# Substitutions in a minibinder against a CheW-like protein

The target was a CheW-like domain-containing protein from Eubacterium: MEDQNRREILCFESGGKTYAAEFESIVEICFDTQLHSIPCQPSYFCGVYHYKGMVVPVVQLEEEEIPKNHAPVLLILQSGLYQFGIALQKEPCIQAVDEAEKTADASRKLSNGRAEEKAIYTQGNKIILLLDMEKTAESLVACP

The starting design was a 64-residue helical minibinder: SAAAEMRRELRIPVYFLVRMLRRELREVKAGQGEESPEFREIARVLGEISPDGAEIFREAFNEL

Predicted starting complex, target first:
């Protein structure tokens, strides 16, 4: 019998914060990928990745020191028609969460302006920022 | 056809990219536009990734 209140999410570290993505949003996790640098990249932009004939813009959620034109880990995500990548230094991990661990304070926001959370889970001292993939994709294109 | 479907599917990622970079690309368009080294390098990179990438980039750039 499955527990209706438990679910698995993919957790990943960026800039000292723990983010998470729902599996429905994940296209692929790639390792040691080369990125194409282009002019006009904002500071959070890591480059462009060639994924199966498609152009995938790659960003960092939090600014970290990542080698130029390289992603040690690349998390390819999709929200509707929008596909983008997040460059990471560490491999993501699967984490089970329970709806009882969700933060009740709806006014609290811990993500930055490029990343939008849909839920926050607390497990002891660990805070997990579950991304709202649609709002995150919209934030990436909404402002300069 | 399969070719038309692939081209339509490529438009979305390229337009998404242009939207992410629109502040900087609007400055390029107001300046040298398609003659700029910035435009030409982006078009070159996208063309290497996908055969139609440079042309779709040009379309998206001109709609800014």

The site combined a largely hydrophobic strand surface (target Val48, Met54, Val55, Pro57, Tyr82 and Phe84), a loop running from Ser37 to Phe45, and a helix bearing Leu140 and Val141. The binder's first helix laid Phe16, Leu17 and Met20 across this surface, while its second helix ran from target Pro39 toward His50.

All structures and outcomes described here were computed, and none was measured in a laboratory. Each mutant was made from the incumbent, the best design up to that point, and compared with it.

## 1. L10N + G53H

The double mutant L10N + G53H scored above the starting design and became the incumbent. In the binder's third helix, Gly53 had made no steady contact, whereas His53 rested against target Val55. Position 10 in the first helix stayed peripheral: leucine had grazed target Gly53, Met54 and Val55, and asparagine grazed only Gly53 and Met54. The added histidine surface was a plausible source of the gain, although neither substitution was tested alone.

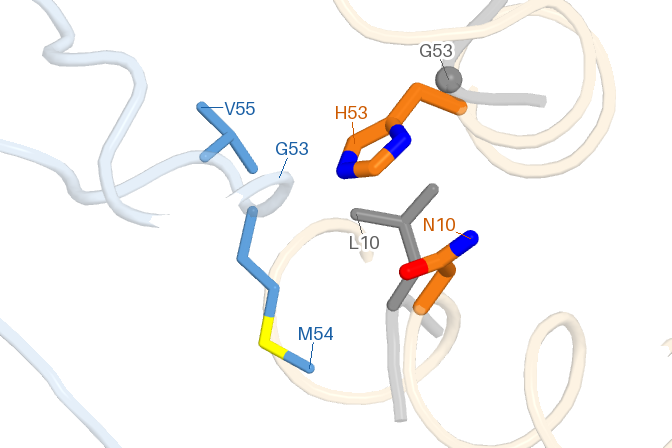
L10N + G53H beside target Gly53, Met54 and Val55, with old side chains in gray, new ones in orange and target residues in blue. Here and below, any dashes link polar atoms that lie close in one sampled model; the text counts only contacts that most of the models share.

## 2. E41L + L46I

Together, E41L + L46I were predicted to be severely damaging and were discarded. Both lay in the second helix. Leu41 met target Pro39 as the glutamate had, but Ile46 only brushed target Val55, against which Leu46 had been seated. Binder Arg19 also lost a hydrogen bond to target Tyr82. Isoleucine branches nearer the backbone than leucine and may have fitted poorly, though removing the charge at position 41 could also have mattered.

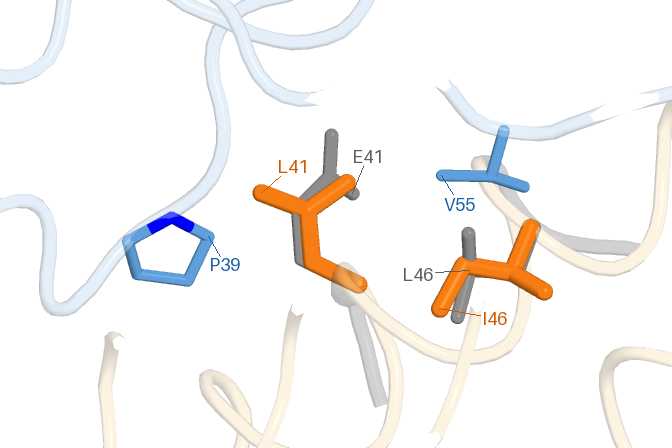
E41L + L46I with target Pro39 and Val55.

## 3. M20L + I49H

The mutant M20L + I49H scored far below the incumbent. Leu20 kept the methionine's contacts with target Phe45, Pro57, Leu140 and Val141. In the second helix, His49 formed a hydrogen bond to target His50 but gave up the isoleucine's contacts with target Gly53 and Val55, and binder Pro13 also lost Val55. This pattern suggested that a polar bond was a poor exchange for nonpolar packing, without excluding a cost from M20L.

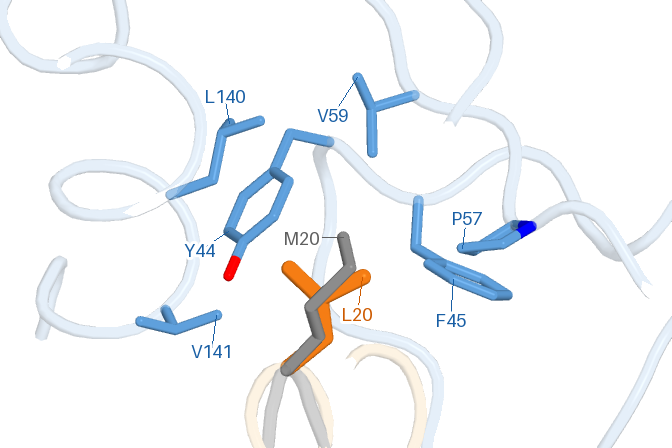
M20L among target Tyr44, Phe45, Pro57, Val59, Leu140 and Val141.

## 4. R19F

R19F was predicted to be tolerated, but brought no gain and was not kept. Arg19, in the first helix, had lain against target Val141 and hydrogen-bonded to target Tyr82. Phenylalanine preserved only the Val141 contact, so the bond appeared either dispensable or offset by the ring's nonpolar surface.

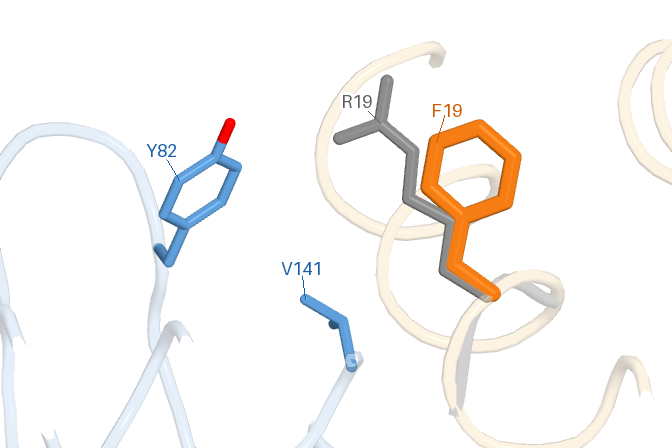
R19F with target Tyr82 and Val141.

## 5. N10A

N10A was predicted to be advantageous and was carried forward. Asn10 had skimmed target Gly53 and Met54, and Ala10 skimmed only Met54. Elsewhere, however, binder Ile49 and His53 both gained contact with Met54. Alanine is small and favors a helix more than asparagine does, so it may have steadied the first helix or let the neighboring helices settle closer to the target.

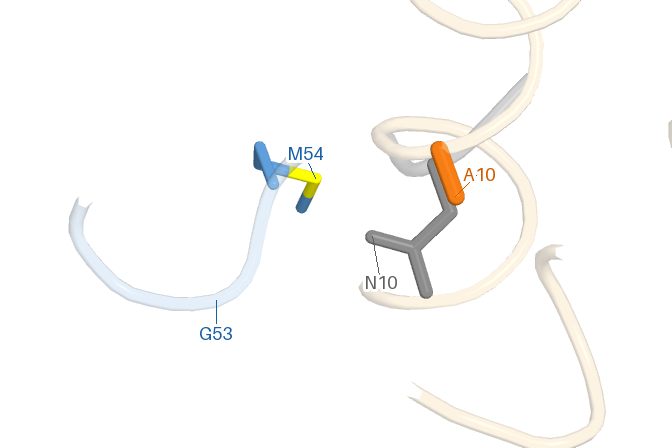
N10A beside target Gly53 and Met54.

## 6. H53F

With H53F, the design scored far below the incumbent. Binder His53 had contacted target Met54 and Val55 and hydrogen-bonded to the Val55 backbone. Phenylalanine touched both residues and target Gly53 as well, but its ring could not make that bond, and binder Ile49 lost contact with target Gly53 and Met54. The strand backbone here seemed to need a polar partner more than additional hydrophobic bulk.

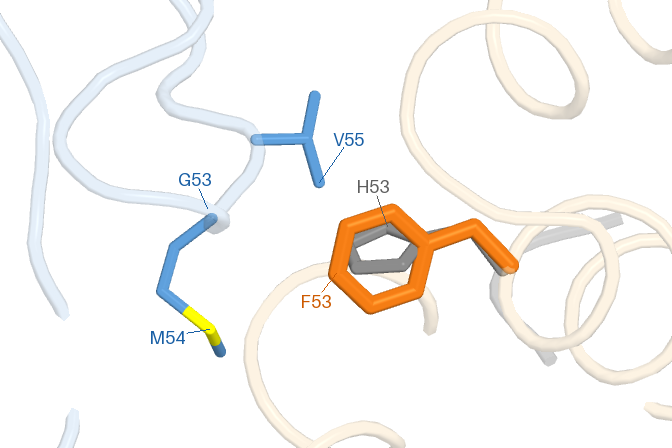
H53F with target Gly53, Met54 and Val55.

## 7. M6A + M20I

The pair M6A + M20I scored about level with the incumbent, which was retained. Near the start of the first helix, methionine and alanine at position 6 each made only glancing contact with target Met54. Ile20 reached the same target residues as Met20, namely Phe45, Pro57, Leu140 and Val141. This hydrophobic pocket apparently accepted another nonpolar side chain of similar size.

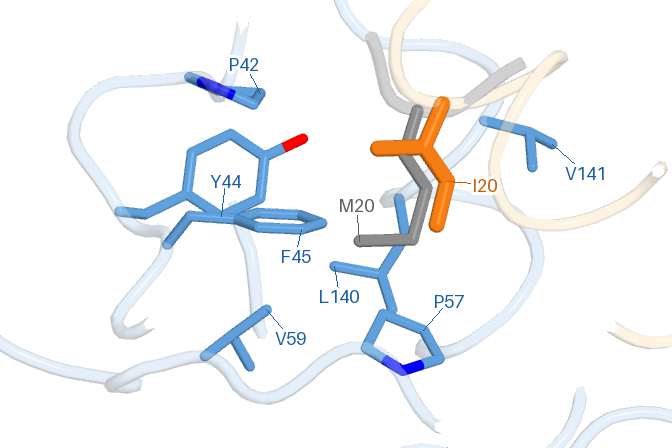
M20I among target residues including Phe45, Pro57, Leu140 and Val141.

## 8. L17N + E41S

L17N + E41S was predicted to be highly damaging. In the incumbent, Leu17 had nestled among target Ile38, Phe45 and Val48, and Glu41 had lain against target Pro39. The mutant could not be placed reliably on the target, so its contacts were unknown. Burying a polar amide among hydrophobic side chains is generally costly, which made L17N the likelier cause, but its effect was not separated from that of E41S.

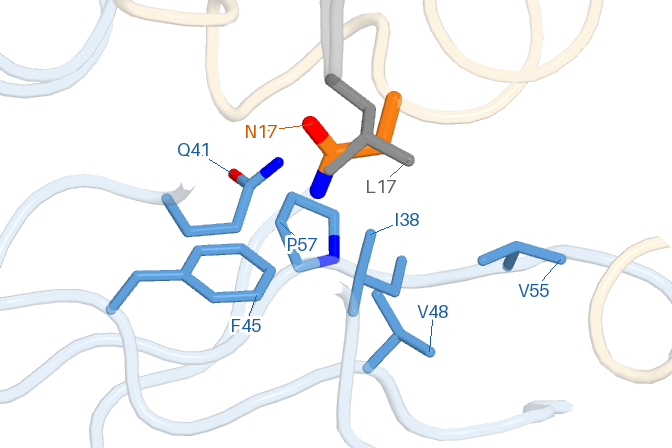
L17N with target residues including Ile38, Phe45 and Val48.

## 9. I49T

I49T scored below the incumbent. Thr49 retained the isoleucine's contacts with target His50, Gly53, Met54 and Val55. Elsewhere, binder Pro13 lost target Met54, and binder Arg23 gained a hydrogen bond to the backbone of target Pro144. Threonine is branched like isoleucine but smaller and more polar, so it probably covered the same patch less effectively.

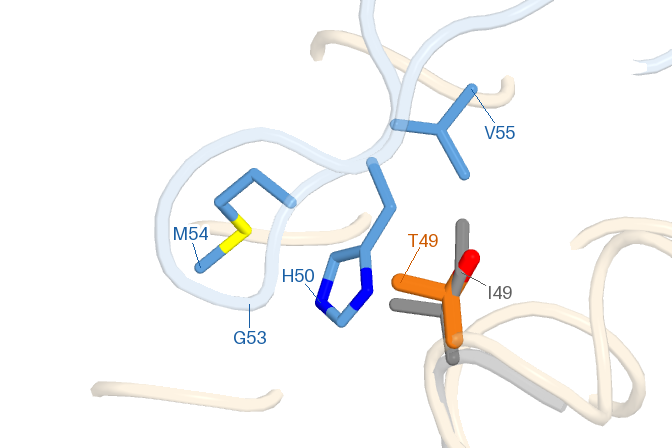
I49T against target His50, Gly53, Met54 and Val55.

## 10. V14I

The substitution V14I was predicted to be damaging. Either side chain at this first-helix position only grazed target Val55. The visible change was at binder His53, which lost contact with Val55 and moved its backbone hydrogen bond to target Gly53, while binder Ile49 lost target Met54. The extra carbon may have crowded these neighbors out of their preferred arrangement.

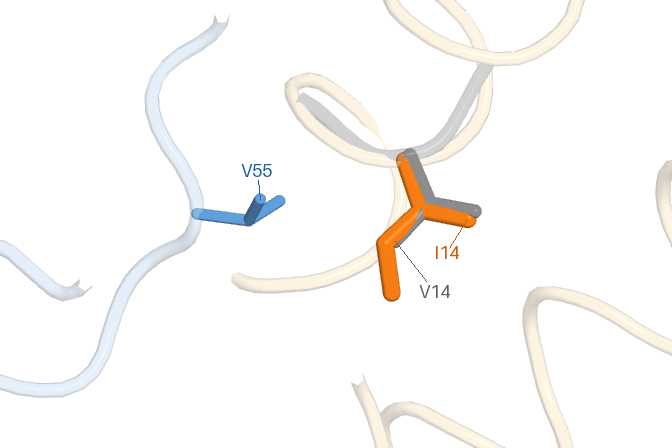
V14I near target Val55.

## 11. P13Q

P13Q scored above the incumbent and replaced it. Pro13 had sat against target Met54 and Val55 but could donate no hydrogen bond. Gln13 contacted target Val55 and Gln83 and hydrogen-bonded to the backbone of each. Binder Glu9 now reached target Met54, and binder Leu17 reached target Pro57. The amide's bridging of backbone groups probably helped, as may the removal of a proline from within the first helix.

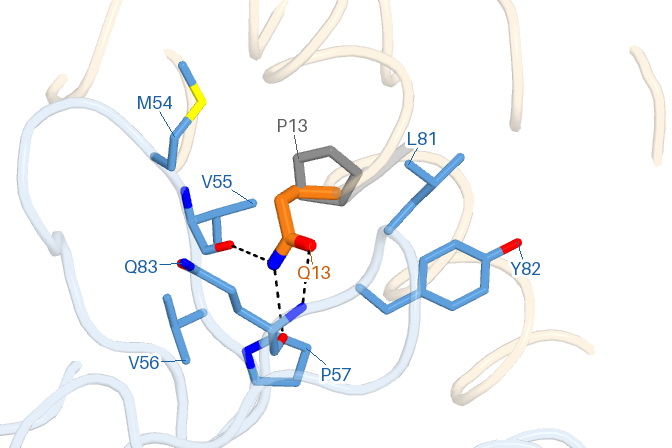
P13Q with target residues including Met54, Val55, Pro57 and Gln83.

## 12. R22K

R22K made little predicted difference and was not adopted. Arg22, in the first helix, had hydrogen-bonded to the backbone of target Val141, whereas lysine found no lasting partner. Binder Arg19 meanwhile formed a salt bridge with target Glu138. Either this compensated, or the original bond at the rim had contributed little.

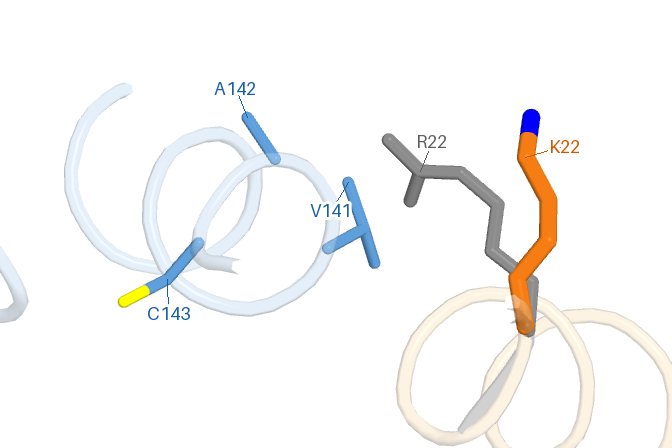
R22K beside target Val141, Ala142 and Cys143.

## 13. L21A

The L21A mutant scored on a par with the incumbent and was set aside. Leu21, in the first helix, had leaned on target Pro42 and Phe45, while alanine met Cys40 and Gln41 of the same loop. Binder Arg22 lost its bond to target Val141, again without evident cost. A large side chain seemed unnecessary at position 21.

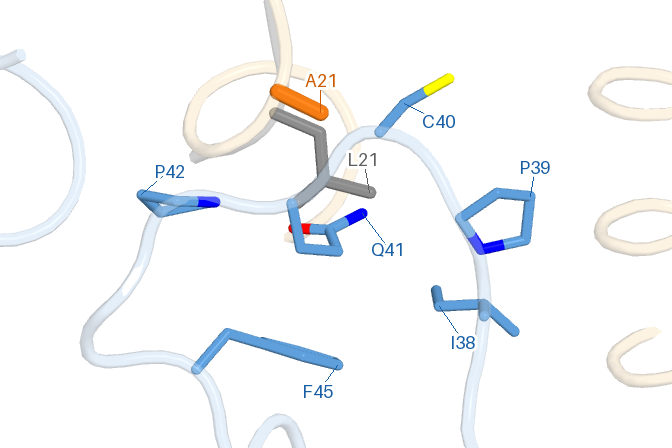
L21A with target residues including Cys40, Gln41, Pro42 and Phe45.

## 14. E9R

The charge reversal E9R was predicted to be tolerated, leaving the incumbent in place. Glutamate and arginine both lay against target Met54 from the first helix. That contact probably depended on the aliphatic stem common to both side chains more than on charge.

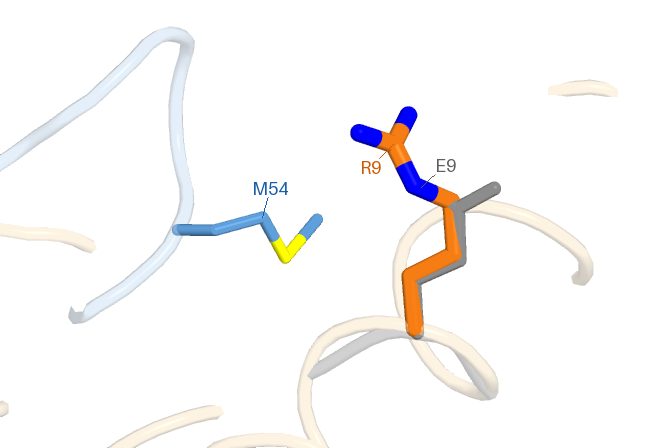
E9R beside target Met54.

## 15. E24N

E24N scored about the same as the incumbent and was not carried forward. Late in the first helix, Asn24 kept the glutamate's contact with target Cys40 and added a hydrogen bond to its backbone. At the edge of an interface, such a bond competes with water, which may explain why it brought no net benefit.

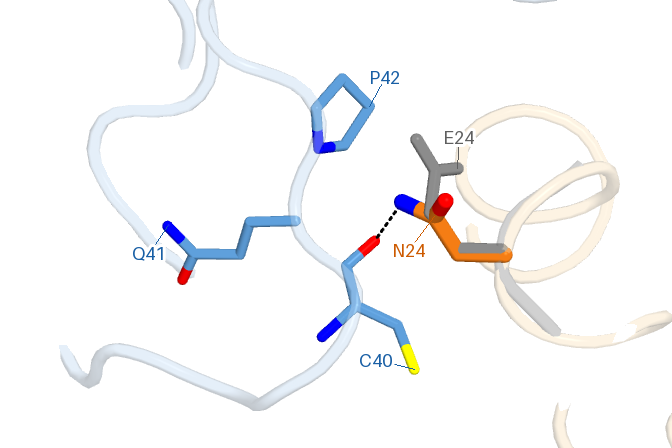
E24N with target Cys40, Gln41 and Pro42.

## 16. V45I

V45I was predicted to be neutral, and the incumbent stood. In the second helix, Val45 had touched target His36 and Ile38, but Ile45 kept only His36. Nearby contacts were redistributed: target Ile38 gained binder Leu21 and Ile42 while losing Leu17, and target Cys40 lost binder Leu25 and Glu38. Gains and losses along the loop appeared to cancel.

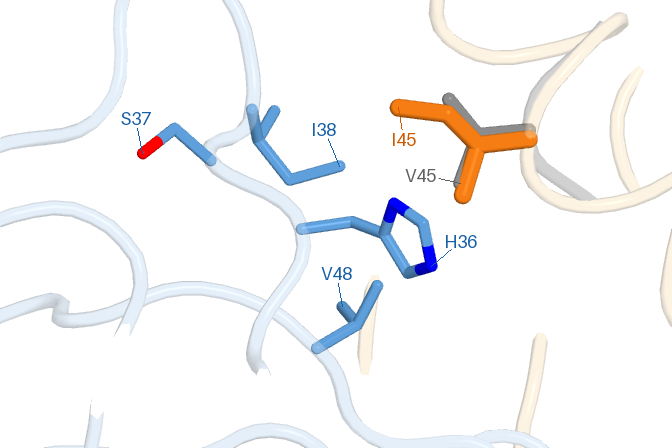
V45I with target His36, Ser37, Ile38 and Val48.

## The final design and the target's preferences

The best design was mutant 11, which carried L10A + P13Q + G53H relative to the start and scored far above it, with a confidently predicted interface.

Its sequence was: SAAAEMRREARIQVYFLVRMLRRELREVKAGQGEESPEFREIARVLGEISPDHAEIFREAFNEL

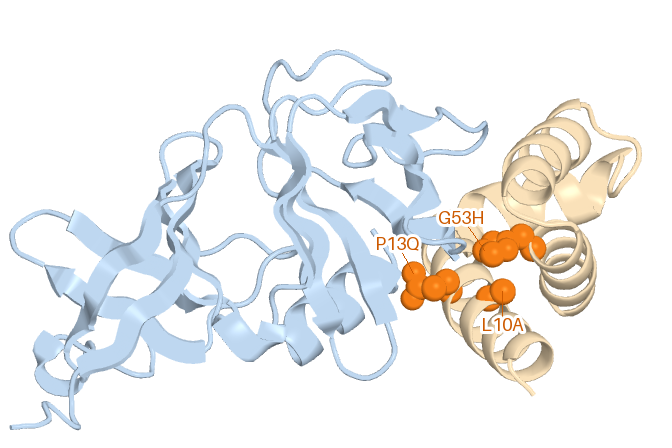
The final complex, with the target in pale blue, the binder in pale orange and the side chains that differ from the start as orange spheres.

The predictions favored a hydrophobic center on the binder's first helix. Phe16 lay against target Pro57, Tyr82 and Phe84, although it was never varied. Leu17 occupied the patch at target Ile38, Phe45 and Val48, and position 20 accepted methionine or isoleucine. On the second helix, the favored designs kept the aliphatic Leu46 and Ile49 against target Val55.

Beside this center, the predictions favored polar side chains able to hydrogen-bond to the target's strand backbone: Gln13 to Val55 and Gln83, and His53 to Val55. Nearby, alanine was preferred to asparagine at binder position 10, and valine to isoleucine at position 14. Binder positions 9, 19, 21, 22, 24 and 45 each tolerated the alternative tried without benefiting from it.

The predictions argued against phenylalanine at binder position 53, added bulk at 14 and polar residues at 49. Asparagine at 17 and isoleucine at 46 also looked best avoided, with less certainty because each was tested only alongside another substitution.